Tuning a nanobody against a small helical protein

The starting design is a nanobody whose three binding loops, the CDRs, lie against a mostly helical surface of its target, an HTH-like domain-containing protein from Alphaproteobacteria. All structures and binding changes here come from a model's assessment of predicted interfaces, and none is measured.

Target sequence: MAFEALVLGLRELHSEAPKGEKVTAIHLFGIRYSAELSTFTMSDLSKIAENAGLSPKYGTEIRKMVRLSRYVEEKIK

Starting nanobody: DVQLVESGGGLVQPGGSLRLSCAASESTFPGHMMAWYRQGPGEQRELVAVILGKRIIVYADSVKGRFTISRDNAKNMVYLLMSNLRPEDTAVYYCNRLNSRPWGQGTQVTVSS

Here is the predicted structure of the unmutated complex.
Amino acid sequence: MAFEALVLGLRELHSEAPKGEKVTAIHLFGIRYSAELSTFTMSDLSKIAENAGLSPKYGTEIRKMVRLSRYVEEKIK
Amino acid sequence: DVQLVESGGGLVQPGGSLRLSCAASESTFPGHMMAWYRQGPGEQRELVAVILGKRIIVYADSVKGRFTISRDNAKNMVYLLMSNLRPEDTAVYYCNRLNSRPWGQGTQVTVSS
Repeated sequence: MAFEALVLGLRELHSEAPKGEKVTAIHLFGIRYSAELSTFTMSDLSKIAENAGLSPKYGTEIRKMVRLSRYVEEKIK
Repeated sequence: DVQLVESGGGLVQPGGSLRLSCAASESTFPGHMMAWYRQGPGEQRELVAVILGKRIIVYADSVKGRFTISRDNAKNMVYLLMSNLRPEDTAVYYCNRLNSRPWGQGTQVTVSS
């Protein structure tokens, strides 16, 4: 259930992202949902990316952003 | 530092209905993945339903077709409408951001004849 919800959340963010911001959307996913993602393994993060229709290599990008979220937060518009 | 207060639990007969409510205190609420969990006697806490926005909704197989999660972002509320309740739905129900801590006090649902 948590895995599926996160897959759907990543897919929505990526699909709604402007051209040129598709990777930015993946980074935003990692920042915005860092608490929800914090207990997942690297393998799980790669599977989340893959099930969202993305390269499993983006699991690394998500993990970087989960770690970065200790120091930064999403701006509120 | 979101404060979450669950309410709406009670004692109901099998086949009955209840609507649980979750009040959140923080304005960033609409962007969160909100969830209902439950913990039965002697059991581990389990995820029951997840909602993101208005349309991304996931249910546990044990409650599909009987429970409905919804949210009202203007009021910072999350709801769980429980229908056709069964004795095995007896649990303390908790609302939280997905995979987040700490837990609130929860609201007790008891389904008994």

Residues are numbered sequentially along each chain, without an antibody numbering scheme. The nanobody's Met33, Leu47, Val50, Leu52, Ile56 and Val58 cover the target's N-terminal stretch and nearby Tyr33. In CDR3, Arg97 forms a salt bridge with the target's Glu36, flanking which are Leu98 and Asn99. Every replacement is made in the nanobody, and each variant is compared with the baseline, the best design so far.

What does V58H do in CDR2, where valine rests against the target's Met1, Glu4 and Ala5? The variant is less likely to bind, by the model, and has no reliable docked arrangement. A histidine ring may be too bulky for this spot.

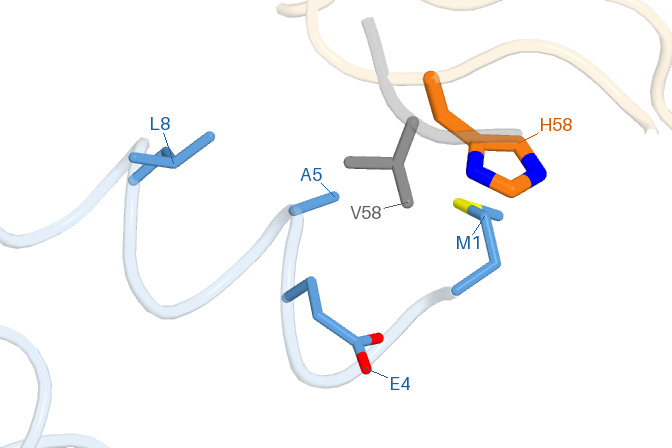
V58H beside the target's Met1, Glu4, Ala5 and Leu8, with the old side chain gray, the new one orange and target residues blue. Each close-up shows one of several predicted models, with close polar atoms joined by dashes; the text follows the consensus of the predictions, so the two can differ.

How does N99R fare in CDR3, where asparagine touches the target's Glu36 and hydrogen-bonds to its backbone? Predicted binding is about the same. Arginine gives up that bond but reaches the target's Phe40, which may compensate. The baseline stays.

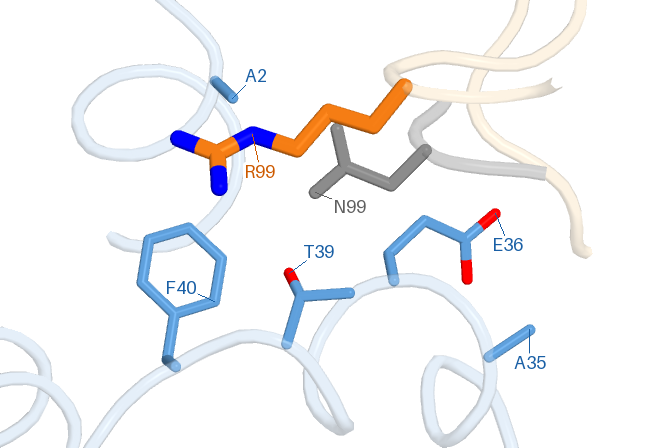
N99R with the target's Glu36, Thr39 and Phe40.

What about G31H in CDR1, where glycine only grazes the target's Arg32 and Tyr33? The modelled interface improves, and this becomes the baseline. Histidine lies against Arg32, probably supplying surface that glycine lacks. Other contacts shift too, with the binder's Met33 trading the target's Tyr33 for Ala2 and Glu36.

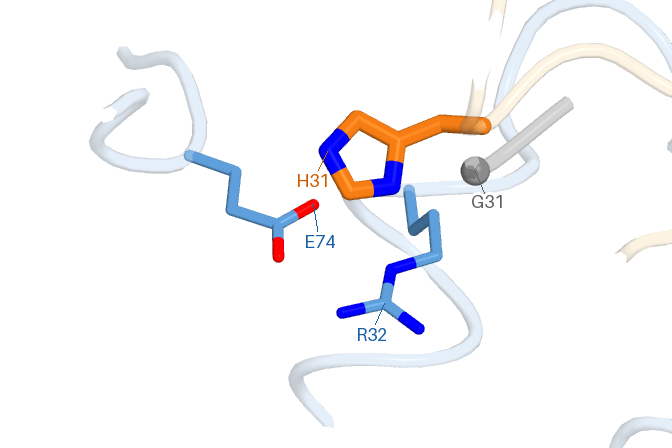
G31H near the target's Arg32 and Glu74.

In CDR2, Ile56 now touches the target's Ala5 and Leu8, so what follows from I56N? The replacement is predicted to be tolerated, with no real gain, and is not kept. Asparagine hydrogen-bonds to the target's Glu12, apparently offsetting the lost hydrophobic contact.

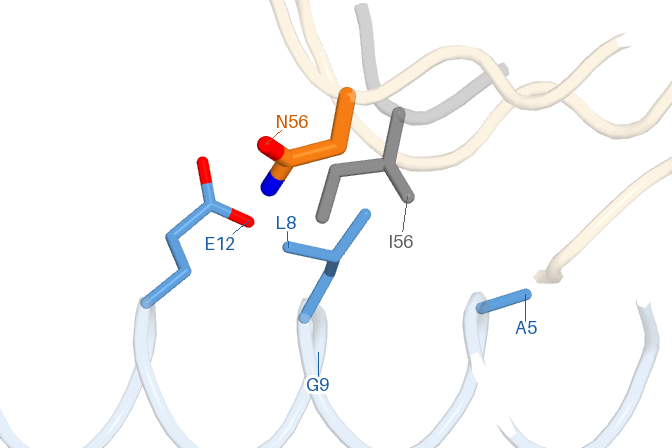
I56N with the target's Ala5, Leu8 and Glu12.

What happens with L52V/L98E, which changes a CDR2 leucine on the target's Tyr33 and a CDR3 leucine on its Ala2 and Glu36? Predicted binding is far weaker, and the model cannot place the nanobody with confidence. Valine may fall short of Tyr33, and the new glutamate may repel Glu36, but the two effects cannot be separated.

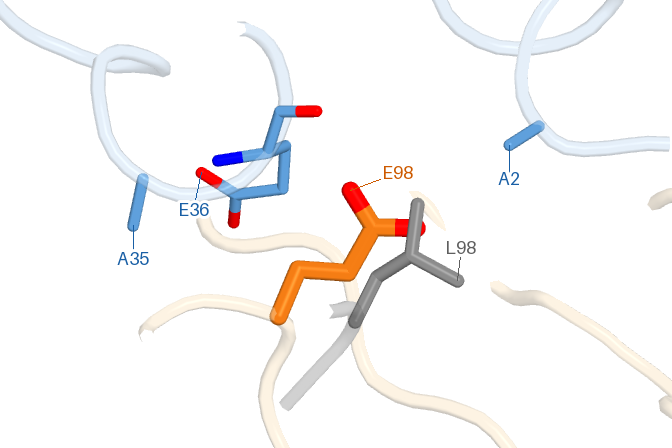
L98E laid onto the earlier design's pose, with the target's Ala2, Ala35 and Glu36.

The binder's Asn99 now hydrogen-bonds to the target's Thr39 as well as the Glu36 backbone, so how does N99A compare? The modelled interface deteriorates. Alanine touches only the target's Ala35, and its methyl group cannot hydrogen-bond, which likely explains the loss.

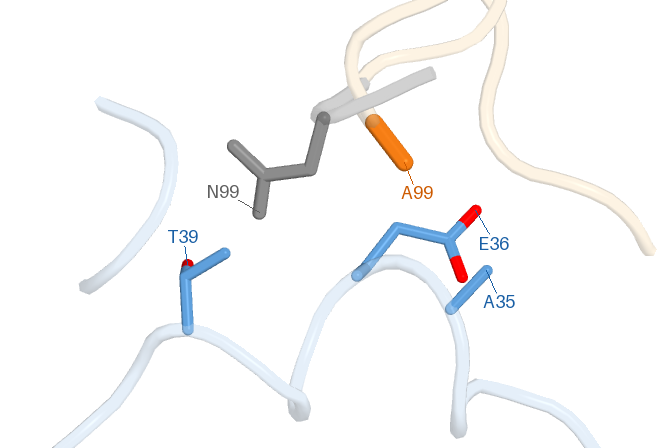
N99A with the target's Ala35, Glu36 and Thr39.

And N99W, which replaces the same hydrogen-bonding asparagine with a large aromatic? This is predicted to be damaging. Tryptophan merely brushes the target's Ala2, Glu36 and Thr39. Unlike the earlier arginine, it seems to find nothing to make up for the lost bonding.

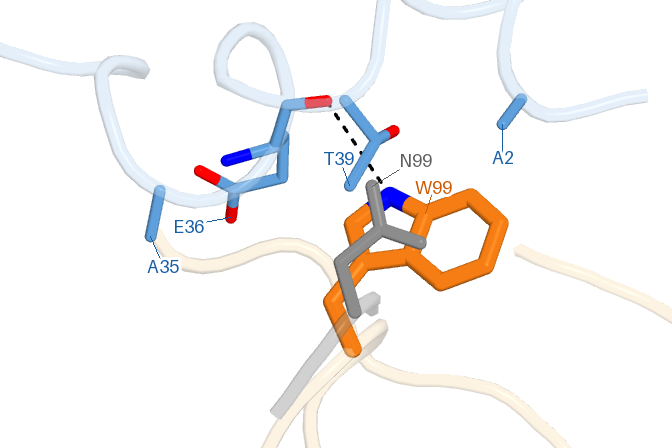
N99W with the target's Ala2, Glu36 and Thr39.

What does L98R do in place of the leucine on the target's Ala2 and Glu36? Predicted binding is weaker. Arginine touches Glu36 without forming a salt bridge and leaves Ala2. The binder's Arg97 also loses its salt bridge and Asn99 its hydrogen bonds, so the added charge appears to unsettle its neighbors.

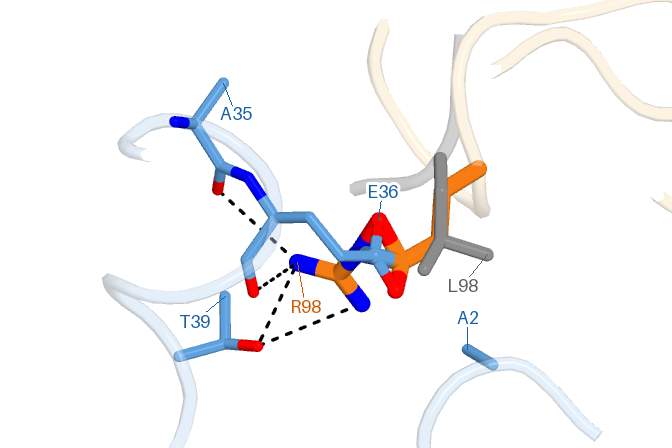
L98R with the target's Ala2, Glu36 and Thr39.

How about Y59D in CDR2, where tyrosine scarcely meets the target's Met1? By the model, the variant is less likely to bind. Aspartate is just as peripheral, although the binder's Asn99 loses its bond to the target's Thr39. The local contacts do not explain this result.

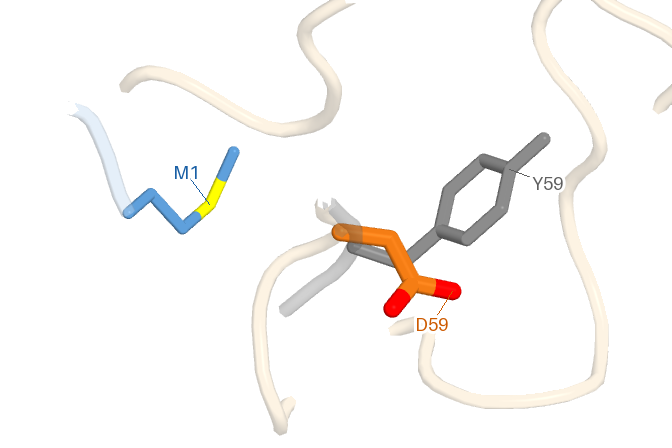
Y59D beside the target's Met1.

What comes of H32P in CDR1, where histidine makes only glancing contact with the target's Glu36? The modelled interface deteriorates sharply, leaving no dependable pose. Proline restricts the backbone and removes its amide hydrogen, so it may distort the loop between the binder's His31 and Met33, both of which contact the target.

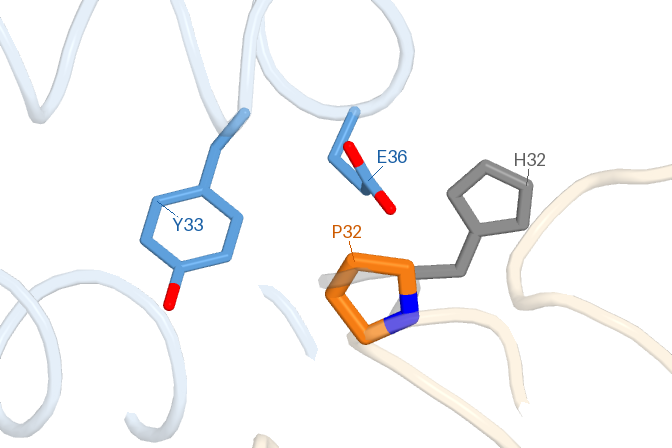
H32P near the target's Tyr33 and Glu36.

How does I56K work out for the isoleucine on the target's Ala5 and Leu8? Predicted binding is weaker, even though lysine forms a salt bridge with the target's Glu12. The contacts with Ala5 and Leu8 go, as they did with asparagine, but this time the binder's Leu52 also leaves the target's Tyr33. An exposed salt bridge may be too little to repay both losses.

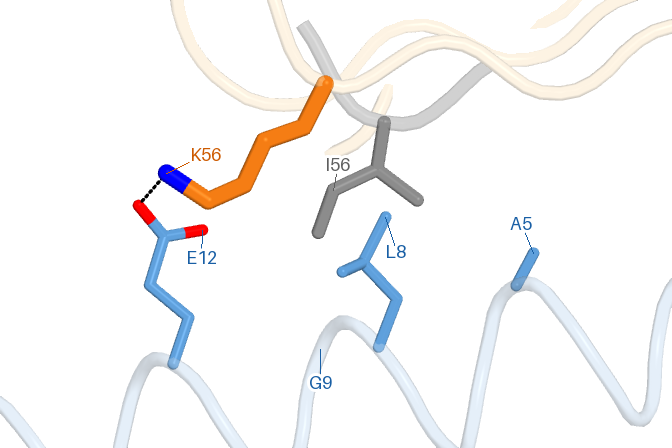
I56K with the target's Ala5, Leu8 and Glu12.

What does L98Y bring to leucine's position against the target's Ala2 and Glu36? It is predicted to be advantageous and joins His31 in the baseline. Tyrosine keeps both contacts, while the binder's Asn99 exchanges its bond to the Glu36 backbone for bonds to the target's Ala35 backbone and Ser38. The broad ring may seat CDR3 more favorably.

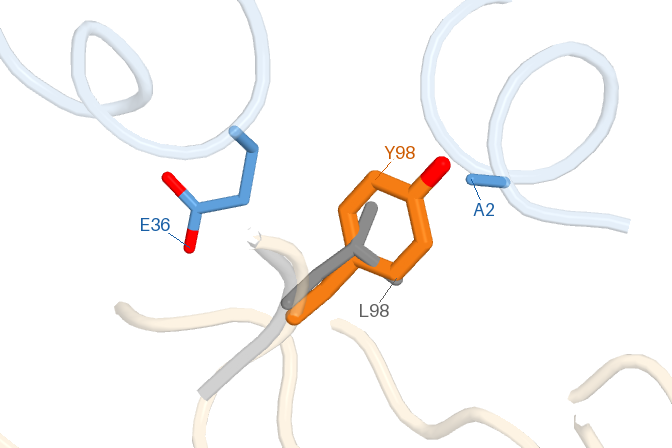
L98Y with the target's Ala2 and Glu36.

In CDR1, Ser27 has no lasting target contact, while Met33 touches the target's Ala2, Leu6 and Glu36 and bonds to Glu36 through its own backbone. What does S27V/M33Y do? The variant is much less likely to bind, by the model, and its placement is uncertain. A rigid ring may not fit where flexible methionine did, though an effect of Val27 cannot be excluded.

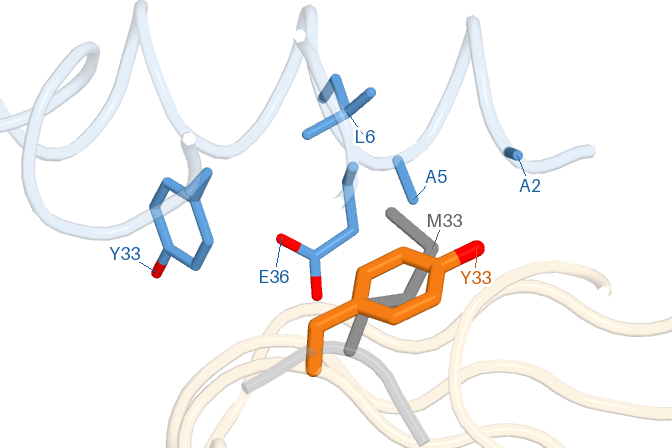
M33Y with the target's Ala2, Leu6, Tyr33 and Glu36.

What about V58S, a small polar replacement for the valine on the target's Met1, Glu4 and Ala5? The model sees little change in binding, and valine stays. Serine retains only the Met1 contact. Together with the histidine result, this suggests that the position accepts shrinking more readily than added bulk.

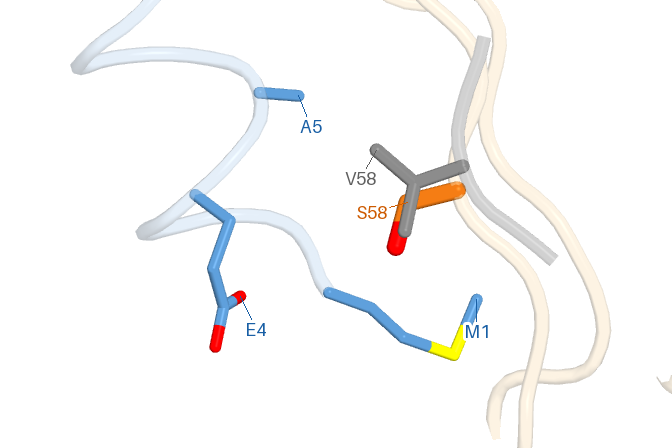
V58S with the target's Met1, Glu4 and Ala5.

How does H31Y/S100T fare, given that His31 lies on the target's Arg32 and Ser100 in CDR3 has no consistent contact? Predicted binding is stronger, and both replacements enter the baseline. Tyr31 keeps Arg32, reaches the target's Ile76 and makes a backbone hydrogen bond to its Tyr33, while Thr100 only skims its Ala35. The contacts point toward the tyrosine, but neither replacement is tested alone.

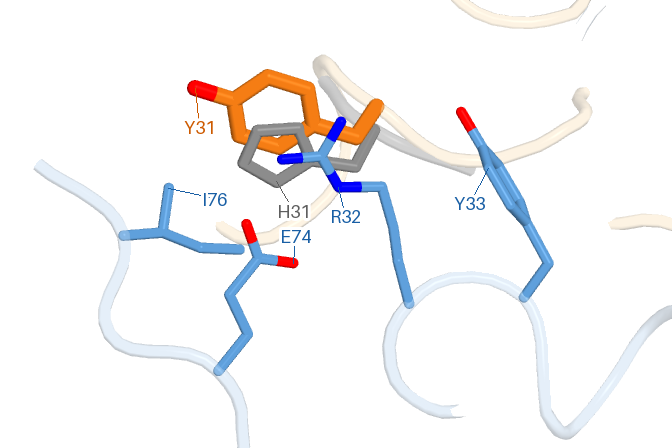
H31Y with the target's Arg32, Tyr33 and Ile76.

By now Leu52 sits against the target's Ala5, Leu6 and Tyr33, and Asn99 bonds to its Ala35 backbone, Ser38 and Thr39. What is the effect of L52Y/N99R? The pair is predicted to be severely damaging, and no trustworthy pose emerges. Tyrosine may crowd the site. Arginine was tolerated earlier, but it now displaces a better-connected asparagine, so either could be responsible.

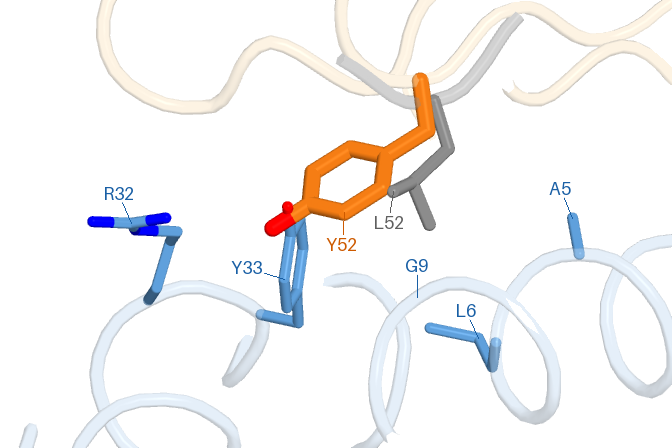
L52Y laid onto the earlier design's pose, with the target's Ala5, Leu6 and Tyr33.

What does Y98H do where tyrosine covers the target's Ala2 and Glu36? The modelled interface becomes far poorer. Histidine keeps Glu36 but loses Ala2, and the binder's Asn99 lets go of the target's Ala35 and Ser38. A smaller, more polar ring apparently cannot support the same CDR3 arrangement.

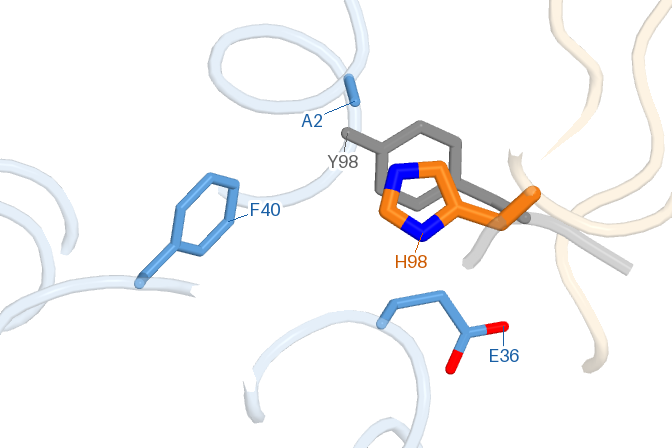
Y98H with the target's Ala2, Glu36 and Phe40.

The best design overall carries G31Y/L98Y/S100T. Its interface is predicted with confidence, and its modelled binding is far stronger than that of the starting nanobody.

Final nanobody: DVQLVESGGGLVQPGGSLRLSCAASESTFPYHMMAWYRQGPGEQRELVAVILGKRIIVYADSVKGRFTISRDNAKNMVYLLMSNLRPEDTAVYYCNRYNTRPWGQGTQVTVSS

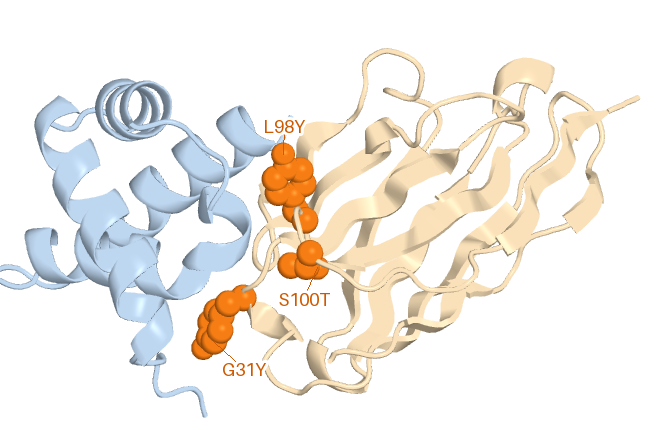
The final complex, with the target pale blue, the binder pale orange and side chains that differ from the start as orange spheres.

For this target, the predictions favor a hydrophobic center with aromatic and hydrogen-bonding residues around it. The binder's Met33 and Leu52 cover the target's Ala2, Ala5, Leu6 and Tyr33 and are best left alone, although they were changed only in paired replacements. Binder position 31 favors a ring against the target's Arg32. Position 98 favors tyrosine, or failing that leucine, spanning the target's Ala2 and Glu36, and position 99 favors asparagine bonding to its Ala35, Ser38 and Thr39. The binder's Arg97 pairs with the target's Glu36, and Arg55 with its Glu12 and Glu16, though neither arginine was varied.

Binder positions 56 and 58 are more forgiving, accepting asparagine and serine respectively. The predictions argue against proline at 32, lysine at 56, histidine at 58, aspartate at 59, arginine or histidine at 98, and alanine or tryptophan at 99. Above all, they discourage adding a positive charge near the target's glutamates at the expense of existing packing.